Negative charge and hydrophobic surface lie side by side at this site on YlqD, a protein from Eubacteriales. Its helices mix acidic side chains with leucines and an isoleucine, and a neighboring strand offers backbone hydrogen bonding. A binder has to cover the nonpolar parts without stranding polar groups away from water.

Target sequence: MLKITRPVLVKVRVTDGYKKNLAQELQESIARLELELRQLELQARKLEEMAKKNPGGVQAALVQLEQEKQKRLDKRLELLDNIKEIGRLPNGSEVLQGKVESIVDVQVGDDWRKLMSAEVVIKDGRVVEIRSPKPEVDHD

Starting nanobody: QVQLVESGGGLVQVGGSLRLSCVVSGSSFFFSTLGWYRQAPGKRREMVADIFPNDNTDYAGSVKGRFTISRDNAKKTSYLQMNNVKPEDTGVYYCRLILGDSYWGQGTQVTVSS

Predicted complex (target, then binder):
């Protein structure tokens, strides 16, 4: 009997709870970006005041600051679009979230494709299904 | 309808670099796993790299440290940066999108020459 490692796909079953938690996480990220944007605006005002005394001395800093603002505005738009995509995702669908490794026994006669096809399905933080070898899991 | 369009393939010298792109339309890109697969003549299609929705990545051992997969959700594009390429990297590279079902691009040829 030989022990080997094998990949296990980690899938998440989409529920309203999953969508709500993910949307909340994205909204928190947007709030952080908005705070950073306010801080960049304060820095921009300070540099503009300094430019009144030395117009050429702060130009590079103003350009860099505008680039930093634009990066955050772009990211904010991306996160808002991602929230819209959450609303379109059907409940009951499965999202492949990652891979982990497991240890499995290999014996003469084993079906190699089944050994290497393992999946775990997670629903609302709990394992609800294990595929290959074929555990049976009740649906909620 | 889901469409995946690869680009960036071509001829590259041994030790050189090449960047592949895959633009995705008609699908929820944010929730999808994106992958790159390759097929050399006479061989089966093999996994090269995956990037999951949480931005974790997985690589085939033969490309680890040389290739980098990434994604740009705003452009709905997956990238494969190929550095320090070797002759065994020659093949047709396919973009894959996984969201329940799998979807495949038409492939882009990469040829590594000495």

All structures and verdicts on binding here came from prediction, with nothing measured at the bench. Numbering runs sequentially along each chain instead of following an antibody scheme.

## Candidate 1: F31V, F52Y, N54R

In the binder's CDR1, F31 lay against target Y18, L22, E85, I86, L89 and V95. In CDR2, F52 covered the target strand from L96 to K99, and N54 hydrogen-bonded to the Q97 backbone.

Together the swaps were predicted to stabilize the complex greatly, and this became the parent sequence. V31 touched only L89 and V95, Y52 covered L96 to G98, and R54 formed a salt bridge with target E25. Binder F30 also reached I86, while S28 lost its hydrogen bond to E85. The new charge pair and a less crowded CDR1 were plausible reasons, though neither was isolated.

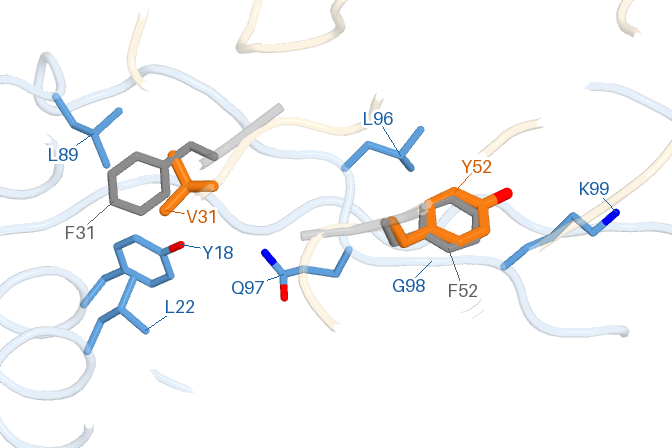
F31V and F52Y near target Y18, L22, L89 and L96 to K99, with old side chains gray, new ones orange and target residues blue. In every panel, a dashed line is a polar contact in that particular model; the text counts only contacts that most of the models share.

## Candidate 2: Y52F, G100D

Binder Y52 rested on target L96, Q97 and G98, and G100 in CDR3 shared a backbone hydrogen bond with target E94.

The candidate scored about level with the parent sequence, which stayed in place. F52 added contact with K99, while D100 only grazed E94. Unless the swaps offset each other, either aromatic ring suited this strand.

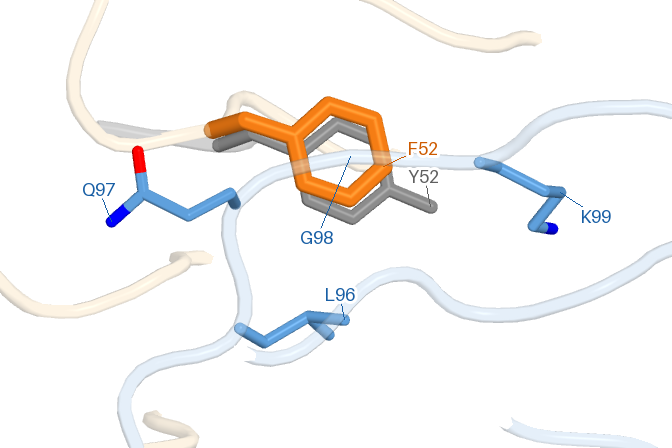
Y52F beside target L96, Q97, G98 and K99.

## Candidate 3: F29N, T33I

In CDR1, F29 only brushed target E85, whereas T33 touched L96 and hydrogen-bonded to its backbone.

This pair scored far below the parent sequence and was dropped. No reliable binding arrangement emerged. Isoleucine lacks threonine's hydroxyl, so a lost bond to the strand was one possible cause, but F29N could also have disturbed the loop.

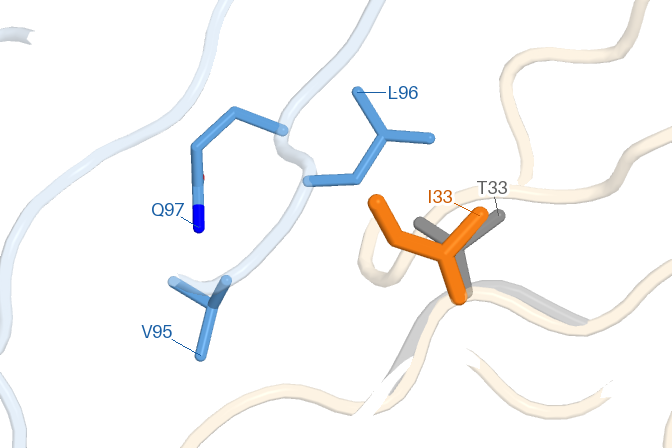
T33I, overlaid on the parent sequence's pose, near target V95, L96 and Q97.

## Candidate 4: F30A, S102Y

The ring of binder F30 sat among target L22, L26, N82 and I86, with its backbone bonded to E85. S102 in CDR3 hydrogen-bonded to target E136.

A large predicted destabilization ruled this candidate out. A30 kept the backbone bond but packed only on N82, and Y102 leaned on E136 without the hydrogen bond. A methyl group probably could not fill the hydrophobic space between the helices, although the CDR3 swap may have contributed.

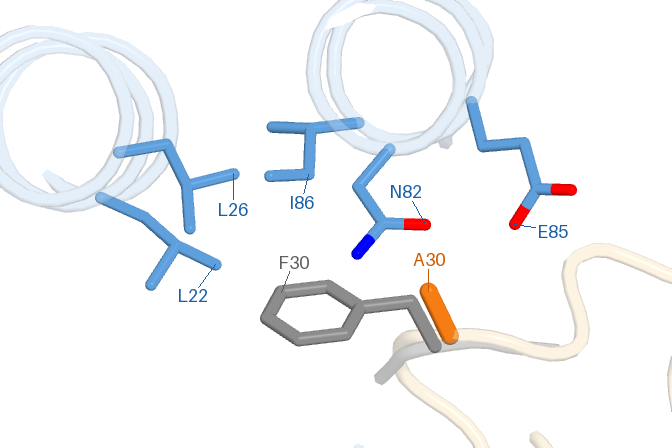
F30A among target L22, L26, N82, E85 and I86.

## Candidate 5: R96S, I98L, S102N

All three swaps were in CDR3. Binder R96 and S102 held target E136 by a salt bridge and a hydrogen bond, and I98 touched target L96.

The result scored below the parent sequence and was not kept. L98 preserved the L96 contact, but neither S96 nor N102 engaged the target consistently. Losing both polar links to E136 seemed the likeliest cost.

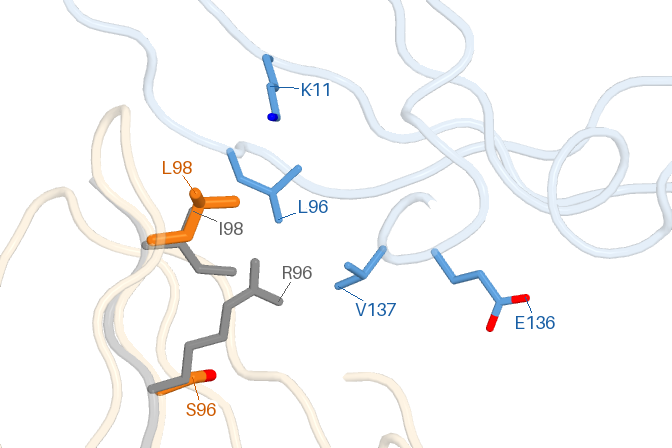
I98L and R96S with target K11, L96, E136 and V137.

## Candidate 6: F30H, Y52Q

These swaps replaced two binder aromatics: F30, against the target helices at L22, L26, N82 and I86, and Y52, over the L96 to G98 strand.

They were predicted to destabilize the complex severely and were discarded. The binder had no dependable placement. Both replacements were more polar, which may have weakened two packing surfaces at once.

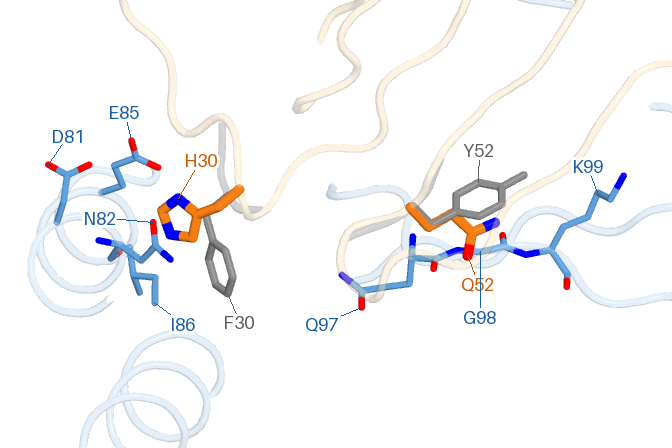
F30H and Y52Q, overlaid on the parent sequence's pose, near target N82, E85, I86 and Q97 to K99.

## Candidate 7: S27D, P53L

S27 in CDR1 made only a glancing contact with target E85, and P53 in CDR2 rested on Q97.

This candidate scored above the parent sequence and replaced it. D27 engaged target R88 through a salt bridge, packing and a backbone hydrogen bond. L53 reached L22, which binder F30 no longer touched. Binder V31 gained packing on E85 and I86 and a backbone bond to E85, while G100 lost its bond to E94. An acid beside arginine and a leucine beside leucine both made chemical sense, and either could have driven the gain.

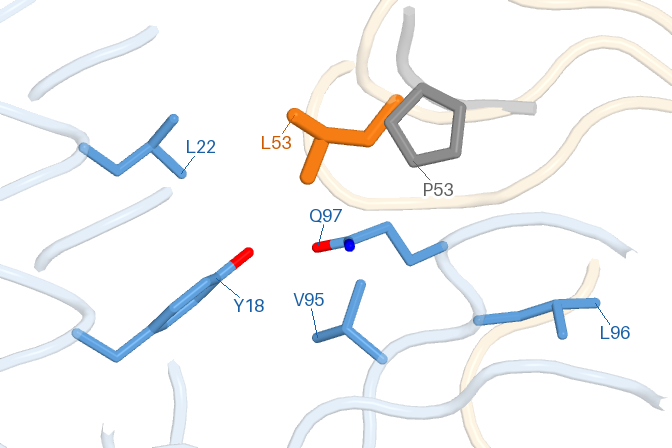
P53L near target Y18, L22, V95, L96 and Q97.

## Candidate 8: S28R, F30L, Y52D

Binder S28 scarcely met target E85, F30 packed against L26, N82 and I86, and Y52 lay along L96 to G98.

The trio fell far below the parent sequence and was set aside, with no trustworthy pose to inspect. As in candidate 6, both aromatics were gone. Aspartate was probably a poor cover for the strand, but the blame could not be divided.

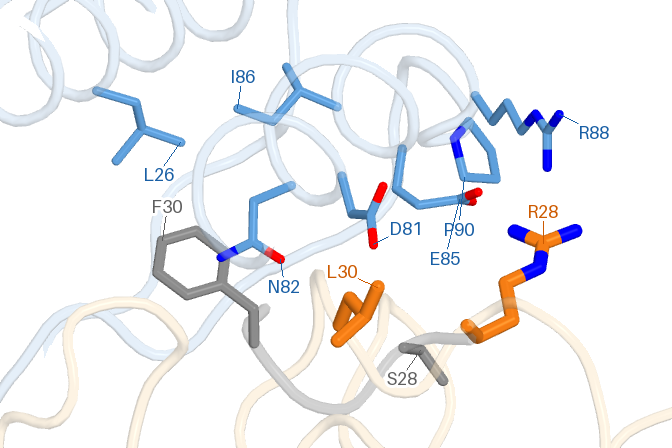
F30L and S28R near target L26, N82, E85, I86 and R88.

## Candidate 9: D27S, V31F

Both swaps restored starting residues. Binder D27 had paired with target R88, and V31 had touched E85, I86 and L89 while bonding to E85 through its backbone.

Strong destabilization was predicted, so the parent sequence stood. S27 made no lasting contact. F31 reached L22, I86, L89 and V95, but binder positions 29 and 31 lost their backbone bonds to E85, L53 left L22, and N56 lost its bond to Q97. New hydrogen bonds from S28 to E85 and S102 to E136 evidently did not compensate. Beyond the lost salt bridge, the larger ring may have pushed its neighbors out of position.

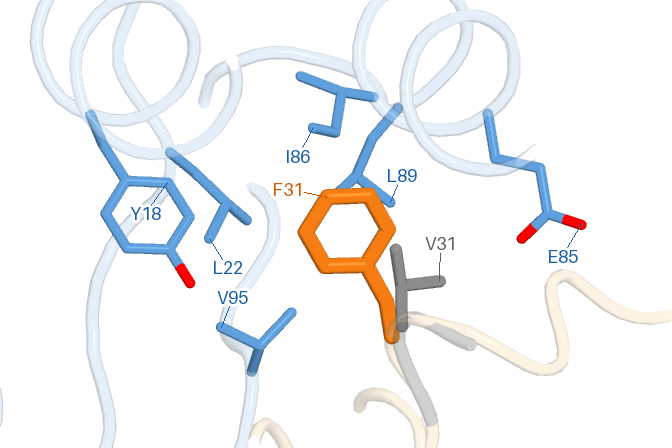
V31F among target Y18, L22, E85, I86, L89 and V95.

## Candidate 10: D27S, T33S, D58N

Binder D27 held target R88, T33 bonded to the L96 backbone, and D58 in CDR2 lay at the edge of K99.

This combination scored below the parent sequence and went no further. S33 retained threonine's hydrogen bond and packing, and N58 packed on K99, but S27 again let go of R88. That loss was the most apparent cause. The milder drop than in candidate 9 suggested that V31F had carried a cost of its own.

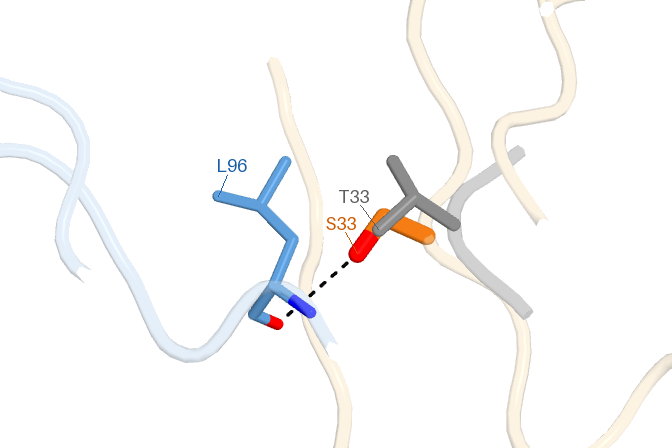
T33S beside target L96.

## Candidate 11: F29Y, T33F, G100R

The binder's F29 backbone bonded to target E85, T33 bonded to and touched L96, and G100 had no stable partner.

The swaps were predicted to destabilize the complex heavily and were rejected. No convincing pose was found. Phenylalanine at 33 added bulk and removed the hydroxyl that serine had preserved, a plausible but unisolated explanation.

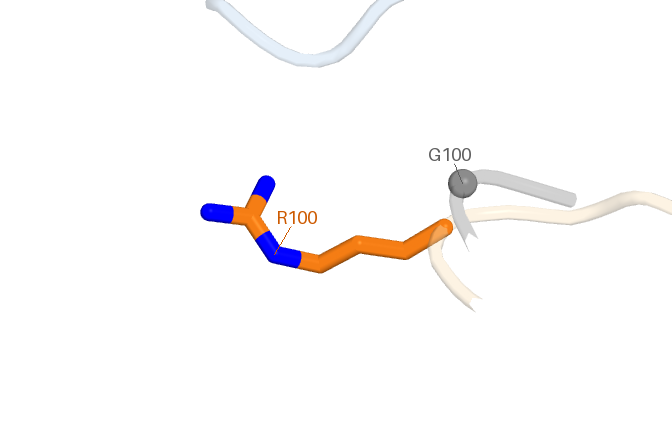
G100R, overlaid on the parent sequence's pose, with no target residue near enough to draw.

## Candidate 12: F29W, L53G, G100D

Binder F29 contributed its backbone bond to target E85, L53 touched L22, and G100 made no regular contact.

Scoring far below the parent sequence, this candidate was abandoned, and its placement was uncertain. G100D had appeared in the neutral candidate 2, so suspicion fell more on the bulky tryptophan or on glycine removing the side chain that covered L22.

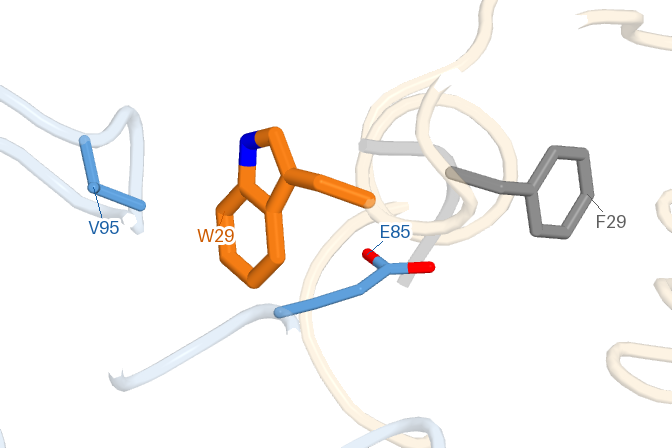
F29W, overlaid on the parent sequence's pose, near target E85 and V95.

## Candidate 13: F29L, R54P, S102D

Binder F29 bonded to target E85 through its backbone, R54 paired with E25, and S102 by now had no steady partner.

The predicted destabilization was large, and the swaps were not retained. L29 kept the backbone bond and D102 stayed unengaged. P54 merely skimmed L22, and binder D27 also lost its salt bridge and packing with R88. Two missing charge pairs could explain the drop, perhaps compounded by proline constraining CDR2.

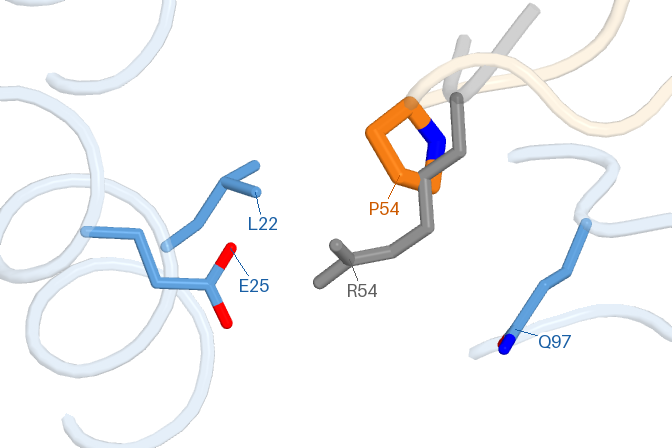
R54P near target L22, E25 and Q97.

## Candidate 14: F30Y, R54P

Binder F30 packed on target L26, N82 and I86, and R54 supplied the salt bridge to E25.

The pair scored far below the parent sequence and was passed over. Y30 kept all of phenylalanine's contacts, while P54 had no consistent ones and binder T33 came away from L96. This pointed toward the shared R54P swap, without clearing the tyrosine.

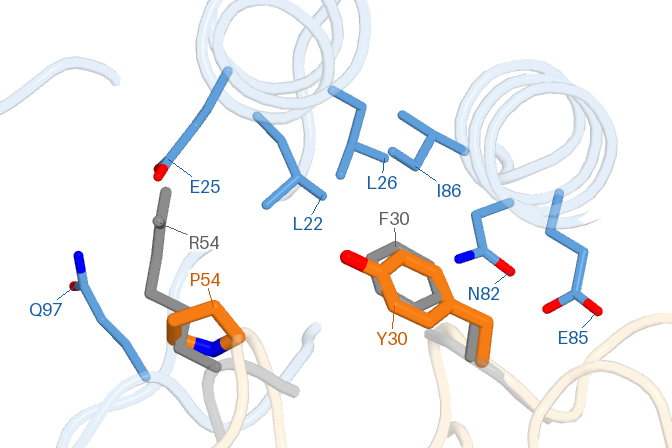
F30Y and R54P with target L22, E25, L26, N82, I86 and Q97.

## Candidate 15: S28K, F29Y, S102P

Binder S28 grazed target E85, F29 bonded to it through the backbone, and S102 had no persistent contact.

These swaps were predicted to destabilize the complex sharply, leaving the parent sequence unchanged. K28 formed no salt bridge with E85, Y29 lost the backbone bond, and P102 just brushed V137. Binder L99 gained contact with L89, while A74 left E78. These modest shifts did not fully explain so large a drop.

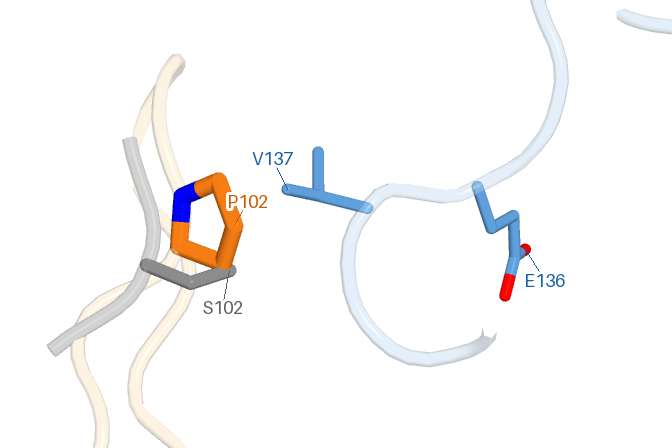
S102P near target E136 and V137.

## What the target asked of a binder

The best design was candidate 7, carrying S27D, F31V, F52Y, P53L and N54R. It scored far above the start, with a confidently predicted interface.

Final sequence: QVQLVESGGGLVQVGGSLRLSCVVSGDSFFVSTLGWYRQAPGKRREMVADIYLRDNTDYAGSVKGRFTISRDNAKKTSYLQMNNVKPEDTGVYYCRLILGDSYWGQGTQVTVSS

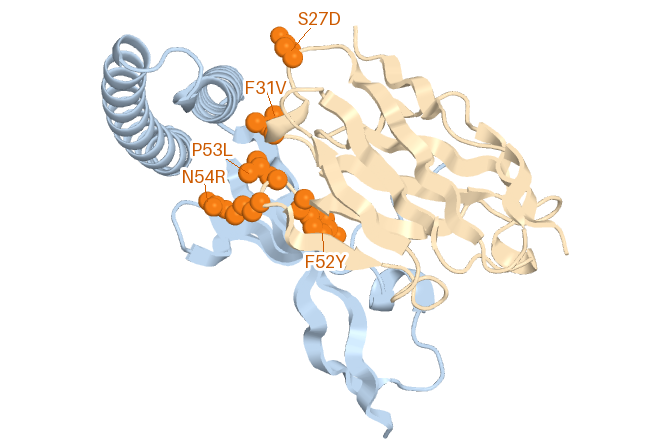
The final complex, with the target pale blue, the binder pale orange and side chains changed from the start shown as orange spheres.

The predictions favored a hydrophobic center: binder F30 against target L26 and I86, a compact V31 against I86 and L89, and L53 against L22. Along the target strand, they favored an aromatic at binder position 52 and a small hydroxyl side chain at 33, bonded to the L96 backbone.

Around that center they favored opposite charges, with binder D27 facing target R88 and R54 facing E25. Target E85 was a hub, hydrogen-bonding to the backbone of binder residues 29 to 31 and, with D81, pairing with framework K76.

The changes to avoid, judging from swaps that always came in groups, were shrinking F30, enlarging V31, putting polar non-aromatic residues at 52, placing bulky hydrophobes at 33, removing the acid at 27 and introducing proline at 54. Every candidate that replaced F29 also scored far lower, so the predictions favored keeping it, even though its modelled contact was through the backbone.